How do you grip a surface made of a stretch of strand and a loop rich in glycine and methionine? The strand offers backbone hydrogen bonds, the methionines offer greasy, flexible side chains, and charged residues sit around both. That is the problem posed by this site on proteinase inhibitor I78 from leotiomyceta, and the binder taking it on is a nanobody. Nothing here is measured in a lab: both the structures and the effect of each swap are computed.

The target: MPLVVPGINSNDSGSSTDSWMSKLMGKKLSDNQTNETSFAKKDLPQNHRVVEEGGMMTMDHNPDRLNIHVDKDGTVKKVTHG

The starting nanobody: EVQLVESGGRLVRTGGSLRLSCAASGFTSNNYEMGWFRQAPGKEREVVAAISDDGDITWHADFVKGRFTISRDNAKNTVYLQMNSLKPEDTAVYYCAALAEDSDNYYKNYWGQGTQVTVSS

Predicted complex (target, then binder):
Amino acid sequence: MPLVVPGINSNDSGSSTDSWMSKLMGKKLSDNQTNETSFAKKDLPQNHRVVEEGGMMTMDHNPDRLNIHVDKDGTVKKVTHG
Amino acid sequence: EVQLVESGGRLVRTGGSLRLSCAASGFTSNNYEMGWFRQAPGKEREVVAAISDDGDITWHADFVKGRFTISRDNAKNTVYLQMNSLKPEDTAVYYCAALAEDSDNYYKNYWGQGTQVTVSS
Repeated sequence: MPLVVPGINSNDSGSSTDSWMSKLMGKKLSDNQTNETSFAKKDLPQNHRVVEEGGMMTMDHNPDRLNIHVDKDGTVKKVTHG
Repeated sequence: EVQLVESGGRLVRTGGSLRLSCAASGFTSNNYEMGWFRQAPGKEREVVAAISDDGDITWHADFVKGRFTISRDNAKNTVYLQMNSLKPEDTAVYYCAALAEDSDNYYKNYWGQGTQVTVSS
């Protein structure tokens, strides 16, 4: 009965969104420094936006675009694609 | 400098109609989305309606659906909120908002100062 599916631990479902969420959540974006509290903007994918939370959301849809939602302090609170 | 200036808020009777306007200036392009928010005393600010930069996509909150309509005139850099069948529960300060690129891929919300709408029975 060993239906340990070999793909359970694959990141086949490990969408680019989940990978980016792991890298960014709780960090602040910086110009050139990545550490446990910061992530360098230059290391983001070219197709991205940073959007402040608490207001409007983008109404367009671009499935390849990384959307990085930050609070007023600049801390990443949510990561999506679209 | 970016400015959003609302106008049109006033006292109106239940069942009445009102049109709010928000004139935008200081943006370097027309690539900004706009919307209306409202805040009643003691309540959190809530989104009422939103419209895309070219006007092709609109969204309205369920609590105003069928009563309020957002629109924009990009030649005048102005967004409108047509409010019909007003209820006392619509009493609030209405804020115009815009979402636009402030710097390289960084999108920022801009806010007006608000216009008071009061609906009396």

Residues are numbered sequentially along each chain, not by an antibody scheme. Every swap is made in the nanobody, on the best design so far, which I call the baseline.

Q: Lys108, in the CDR3 loop, only grazes the target's Glu52. Is arginine in place of Lys108 predicted to strengthen or weaken binding?

A: Neither; predicted binding stays about the same. Arginine forms a salt bridge with that glutamate, but the pairing apparently adds little here, and lysine stays.

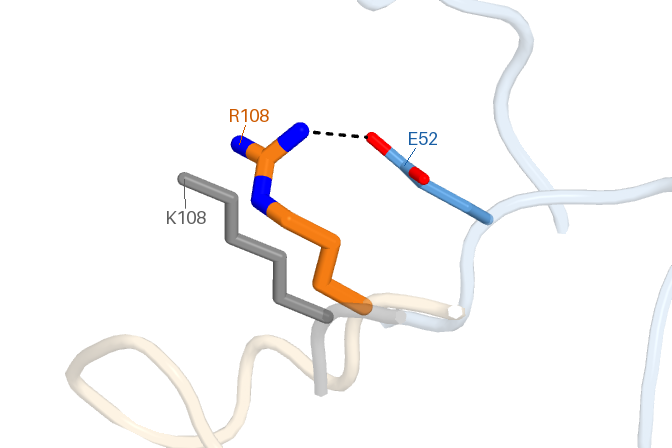
Arginine (orange) in place of Lys108 (gray), with the target's Glu52 (blue). Each close-up shows one of several predicted models, with close polar atoms joined by dashes; the text goes by what most predictions agree on, which may be fewer bonds.

Q: Next door, Asn109 rests against the target's Gly55 and hydrogen-bonds to its Met56 backbone. If I put threonine in place of Asn109, does predicted binding go down?

A: No, it goes up, and this variant becomes the baseline. Threonine keeps both contacts, packs against the target's Met56 and adds a backbone hydrogen bond to its Glu52. A short, branched side chain with a hydroxyl probably fits this loop more snugly.

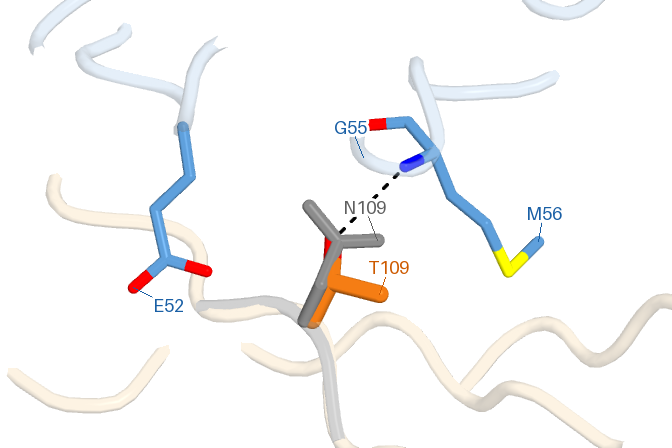
Threonine in place of Asn109, with the target's Glu52, Gly55 and Met56 and the old binder overlaid on the new pose.

Q: Met34, in CDR1, hardly reaches the target's Met56. Is it true that tryptophan in place of Met34 would leave binding unaffected?

A: No, predicted binding drops, so methionine stays. Tryptophan's contact is just as faint, so the contacts don't explain the loss.

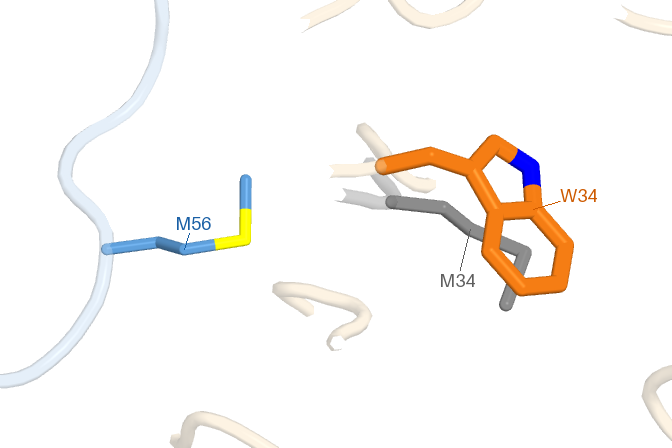
Tryptophan in place of Met34, with the target's Met56.

Q: Ile51, in CDR2, just brushes the target's Met59. Should phenylalanine in place of Ile51 strengthen or weaken binding?

A: It is predicted to weaken it, and the swap is dropped. The ring finds no lasting contact. The binder's Glu33 and Ile57 lose their packing against the target's Met59, while binder Asp53 pairs with target Arg49 but nears the like-charged target Asp60. The effect seems indirect, perhaps through a reshaped CDR2.

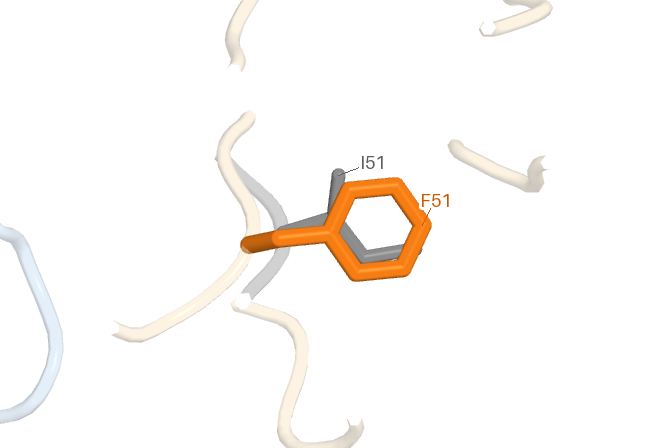
Phenylalanine in place of Ile51, with the old binder overlaid on the new pose.

Q: Thr109 holds the target's Glu52, Gly55 and Met56. If I introduce phenylalanine in place of Thr109, does predicted binding go down?

A: Yes, it drops sharply, and threonine stays. The nanobody can no longer be placed reliably on the target. A large ring with no hydroxyl probably cannot sit so close to the loop's backbone.

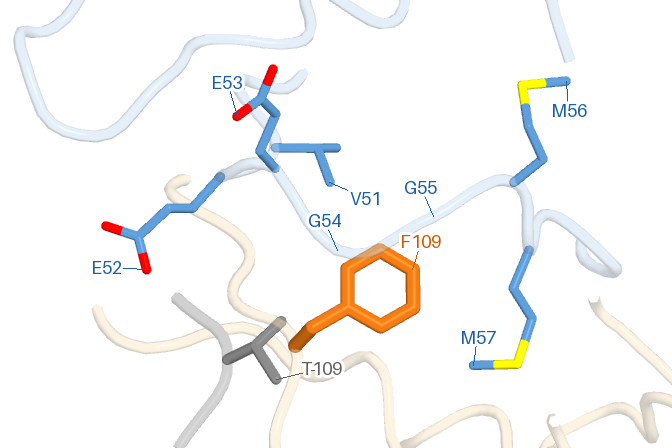
Phenylalanine in place of Thr109, with the target's Val51 through Met57.

Q: With Thr109 beside it, Lys108 still only grazes the target's Glu52. Would arginine in place of Lys108 leave binding unaffected on this baseline?

A: Yes, predicted binding is essentially unaffected. Here arginine also makes only glancing contact with the glutamate, and lysine remains.

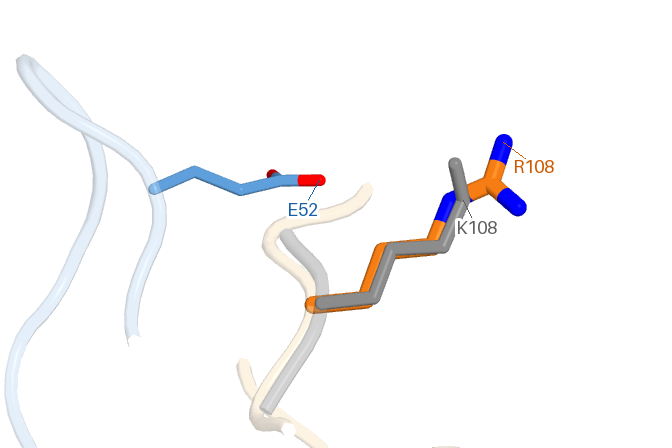
Arginine in place of Lys108, with the target's Glu52.

Q: Trp59, in CDR2, lies against the target's Val5 and Pro6. Tyr106, in CDR3, leans on the target's Val50 and hydrogen-bonds to its Glu52. Do tyrosine in place of Trp59 and tryptophan in place of Tyr106 together strengthen or weaken binding?

A: Predicted binding stays about level, and neither swap is kept. Tyr59 only skims the target's Met59, while Trp106 meets the target's Leu29 and Val50 but gives up the hydrogen bond. Gains and losses may cancel.

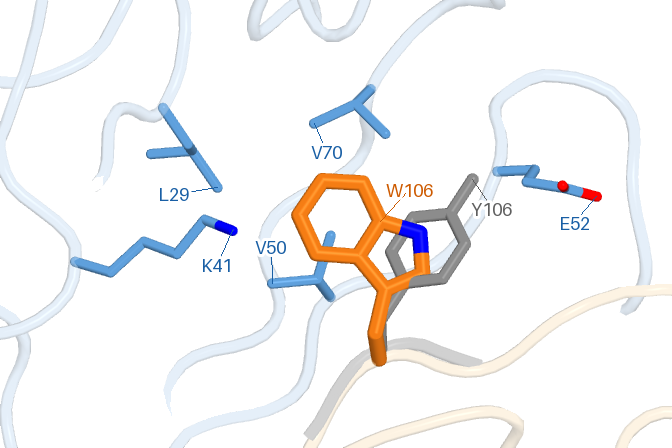
Tryptophan in place of Tyr106, with the target's Leu29, Lys41, Val50, Glu52 and Val70.

Q: Thr58, in CDR2, has faint contact with the target's Leu3 and Met59. If I put isoleucine in place of Thr58, does predicted binding fall?

A: No, it holds steady, and so does the baseline. Isoleucine merely brushes the target's Met59, suggesting a peripheral position.

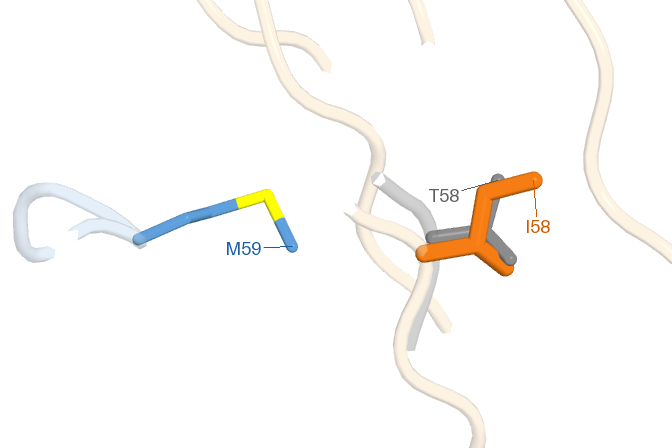
Isoleucine in place of Thr58, with the target's Met59.

Q: Thr109 hydrogen-bonds through its hydroxyl to the target's Met56 backbone. Is it true that leucine in place of Thr109 would leave binding unaffected?

A: No, binding is predicted to drop, so threonine stays. Leucine sits against the target's Gly54 and Met56, but that packing apparently cannot make up for the lost side-chain hydrogen bond.

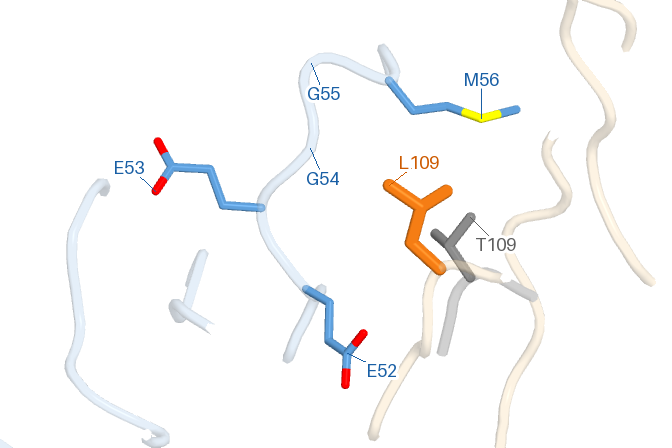
Leucine in place of Thr109, with the target's Glu52 through Met56.

Q: Trp59 touches the target's Val5 and Pro6. Tyr107, in CDR3, lies against the target's Arg49 and Thr58 and pairs backbone to backbone with its Val50. Do valine in place of Trp59 and aspartate in place of Tyr107 strengthen or weaken binding?

A: They are predicted to weaken it, and both are discarded. Val59 meets the target's Met59, while Asp107 keeps the backbone pairing and forms a salt bridge with the target's Arg49. Lost aromatic surface may outweigh that bridge, though neither swap can be blamed alone.

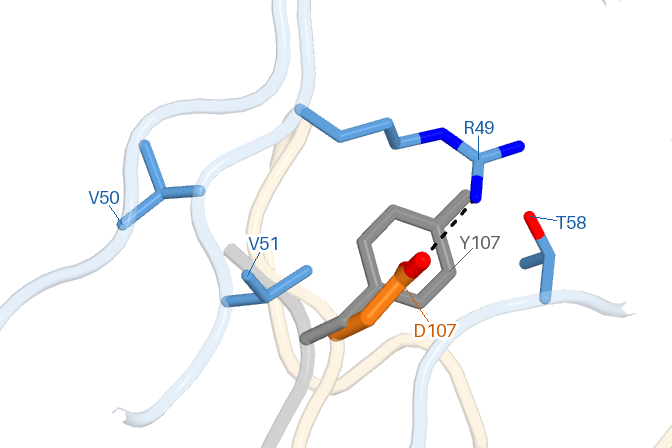
Aspartate in place of Tyr107, with the target's Arg49, Val50, Val51 and Thr58.

Q: Gly35, in CDR1, is just within reach of the target's Met56, and Leu99, in CDR3, covers the target's Met56, Met57 and Thr58. With leucine in place of Gly35 and aspartate in place of Leu99, does predicted binding go down?

A: Yes, steeply, and the baseline stands. No trustworthy arrangement of the complex emerges. Crowding at position 35, a charge against greasy methionine at 99, or both could be responsible.

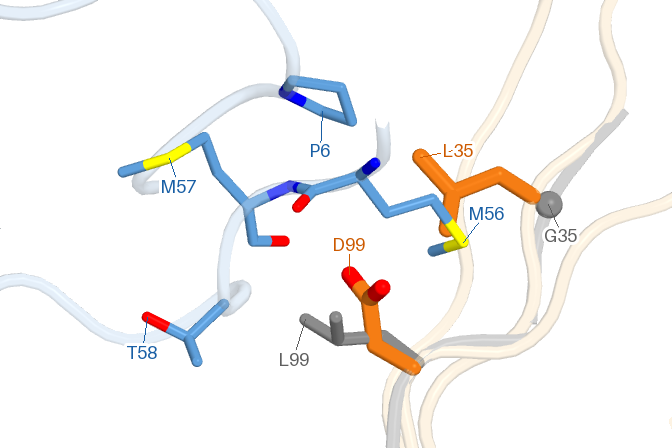
Leucine in place of Gly35 and aspartate in place of Leu99, overlaid on the earlier pose, with the target's Pro6, Met56, Met57 and Thr58.

Q: Thr109 nestles against the target's Gly55 and Met56. Would methionine in place of Thr109 leave binding unaffected?

A: No, predicted binding falls a long way, and threonine stays. Like leucine, methionine reaches the target's Gly54 and Met56 without the side-chain hydrogen bond. Flexibility seems no substitute for a polar group.

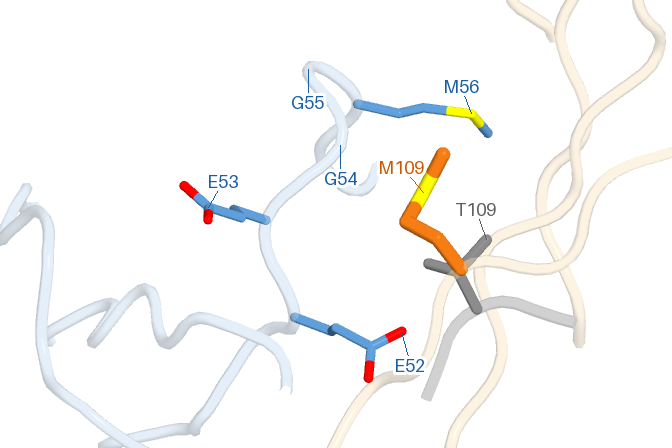
Methionine in place of Thr109, with the target's Glu52 through Met56.

Q: Ala50, in CDR2, touches the target's Pro6 and Met59, while Asp102, in CDR3, has no consistent partner. Do tryptophan in place of Ala50 and tyrosine in place of Asp102 strengthen or weaken binding?

A: They are predicted to strengthen it, and both enter the baseline. Trp50 spreads across the target's Met56, Thr58, Met59 and Asp60, although the binder's Glu33 and Ile57 let go of that Met59. Tyr102 has no regular contact. The broad tryptophan ring is a plausible cause, but this variant cannot separate the two swaps.

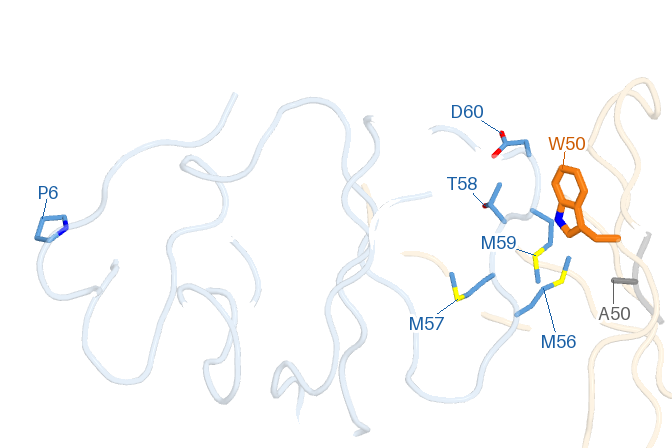
Tryptophan in place of Ala50, with the target's Pro6 and Met56 through Asp60.

Q: Trp50 now spans the target's loop from Met56 to Asp60. If I put leucine in place of Trp50, does predicted binding go down?

A: Yes, it drops, so tryptophan stays. Leucine keeps the target's Met56 and Met59 but misses its Thr58 and Asp60, and the binder's Glu33 loses a salt bridge to the target's Arg49. The ring's breadth seems to matter beyond simple greasiness.

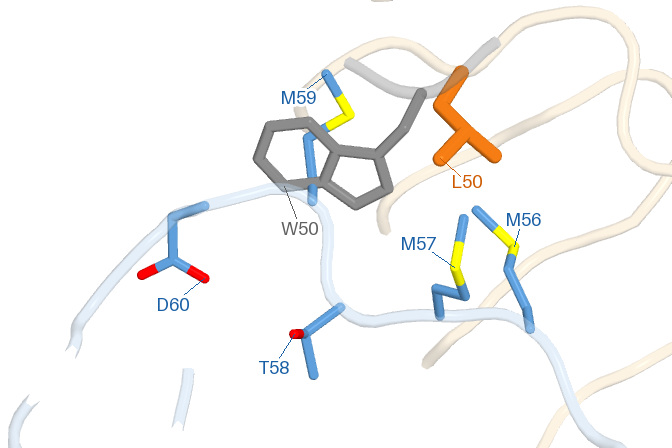
Leucine in place of Trp50, with the target's Met56 through Asp60.

Q: Ala97, at the base of CDR3, lightly touches the target's Met56. Is it true that arginine in place of Ala97 would leave binding unaffected?

A: No, predicted binding plunges, and alanine stays. The modelled complex is too uncertain to read, but there is probably no room for a long, charged side chain beside that methionine.

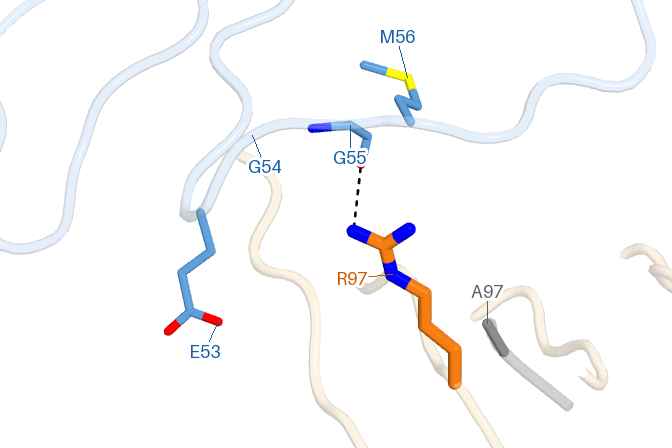
Arginine in place of Ala97, with the target's Glu53 through Met56.

Q: On this baseline, Leu99 presses against the target's Met56. Should methionine in place of Leu99 strengthen or weaken binding?

A: It is predicted to weaken it greatly, so leucine stays. Met99 keeps that contact and adds the target's Thr58, while the binder's Asn105 loses its packing against the target's His48. These changes don't explain so large a loss; leucine's branched shape may help support CDR3.

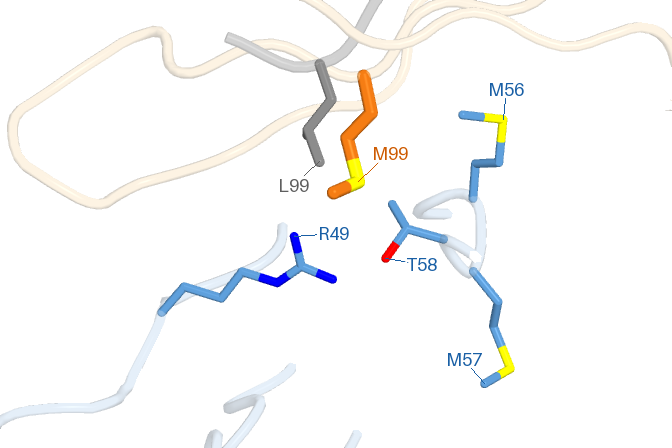
Methionine in place of Leu99, with the target's Arg49, Met56, Met57 and Thr58.

Q: Thr109 still touches the target's Met56 and hydrogen-bonds to its backbone. If I try leucine in place of Thr109 with Trp50 and Tyr102 present, does predicted binding go down?

A: Yes, it drops heavily, and threonine remains. Leucine rests on the target's Gly55, the hydrogen bond is gone, and the nanobody shifts, taking Trp50 off the target's Thr58 and Asp60. Thr109 may help position the whole interface.

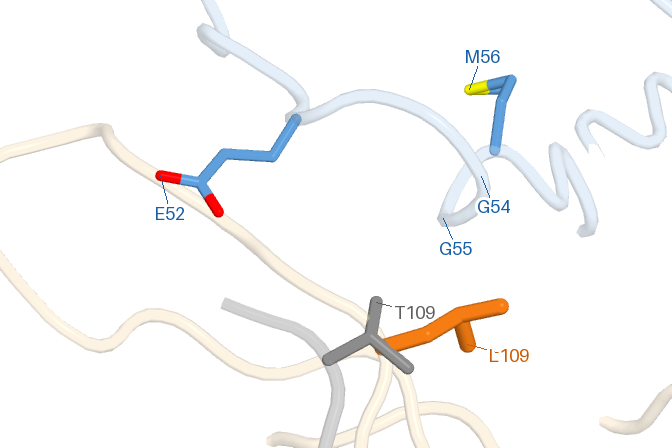
Leucine in place of Thr109, with the target's Glu52, Gly54, Gly55 and Met56.

Q: Lys108 remains at the edge of contact with the target's Glu52. With Trp50 and Tyr102 present, would arginine in place of Lys108 leave binding unaffected?

A: No, predicted binding rises, and this variant becomes the baseline. Arginine packs against that glutamate and forms a salt bridge, the binder's Tyr102 joins it there, and binder Asn105 hydrogen-bonds to the target's His48. The same bridge brings no predicted gain in the starting design, so its value probably depends on the surroundings, perhaps on shelter from the tyrosine.

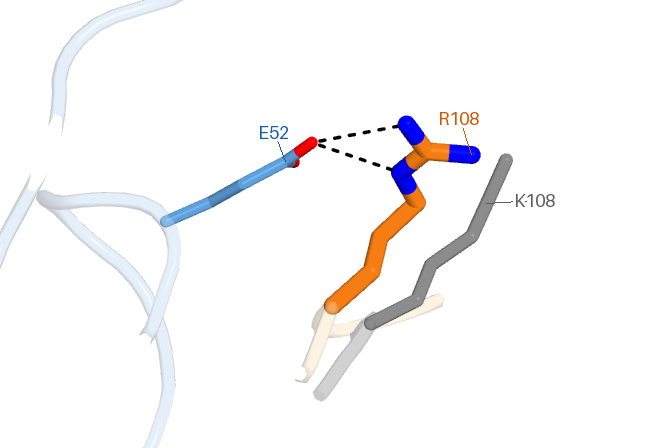
Arginine in place of Lys108, with the target's Glu52.

That variant is the best overall. It carries Trp50, Tyr102, Arg108 and Thr109, has a confidently modelled interface, and is predicted to bind far better than the start.

Its sequence: EVQLVESGGRLVRTGGSLRLSCAASGFTSNNYEMGWFRQAPGKEREVVAWISDDGDITWHADFVKGRFTISRDNAKNTVYLQMNSLKPEDTAVYYCAALAEYSDNYYRTYWGQGTQVTVSS

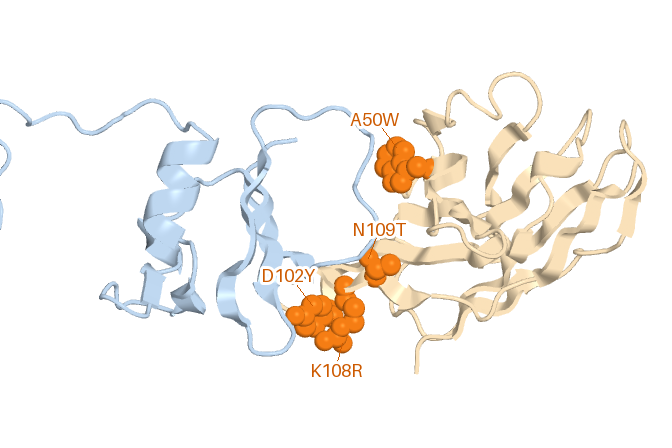
The final complex, with the target pale blue, the nanobody pale orange and the side chains that differ from the start as orange spheres.

So what does this target want? Along its strand, the predictions favor a CDR3 whose Asn105 and Tyr107 pair backbone to backbone with the target's Val50 and Glu52, with aromatic side chains at 106 and 107. Arginine at 108 helps against that glutamate, but only in the design that already has Trp50 and Tyr102.

At the methionine loop, they favor a broad tryptophan at binder position 50, leucine at 99 and a small hydrogen-bonding side chain at 109, with threonine the best of those tried. These gather around the target's Met56 with the framework's Phe37, while the binder's Val47 and Trp59 cover the target's Met59 and binder Glu33 pairs with target Arg49.

The predictions argue against large nonpolar side chains at binder position 109, arginine at 97, methionine at 99, and aromatic rings at 34 or 51. They also disfavor two combinations: Leu35 with Asp99, and Val59 with Asp107.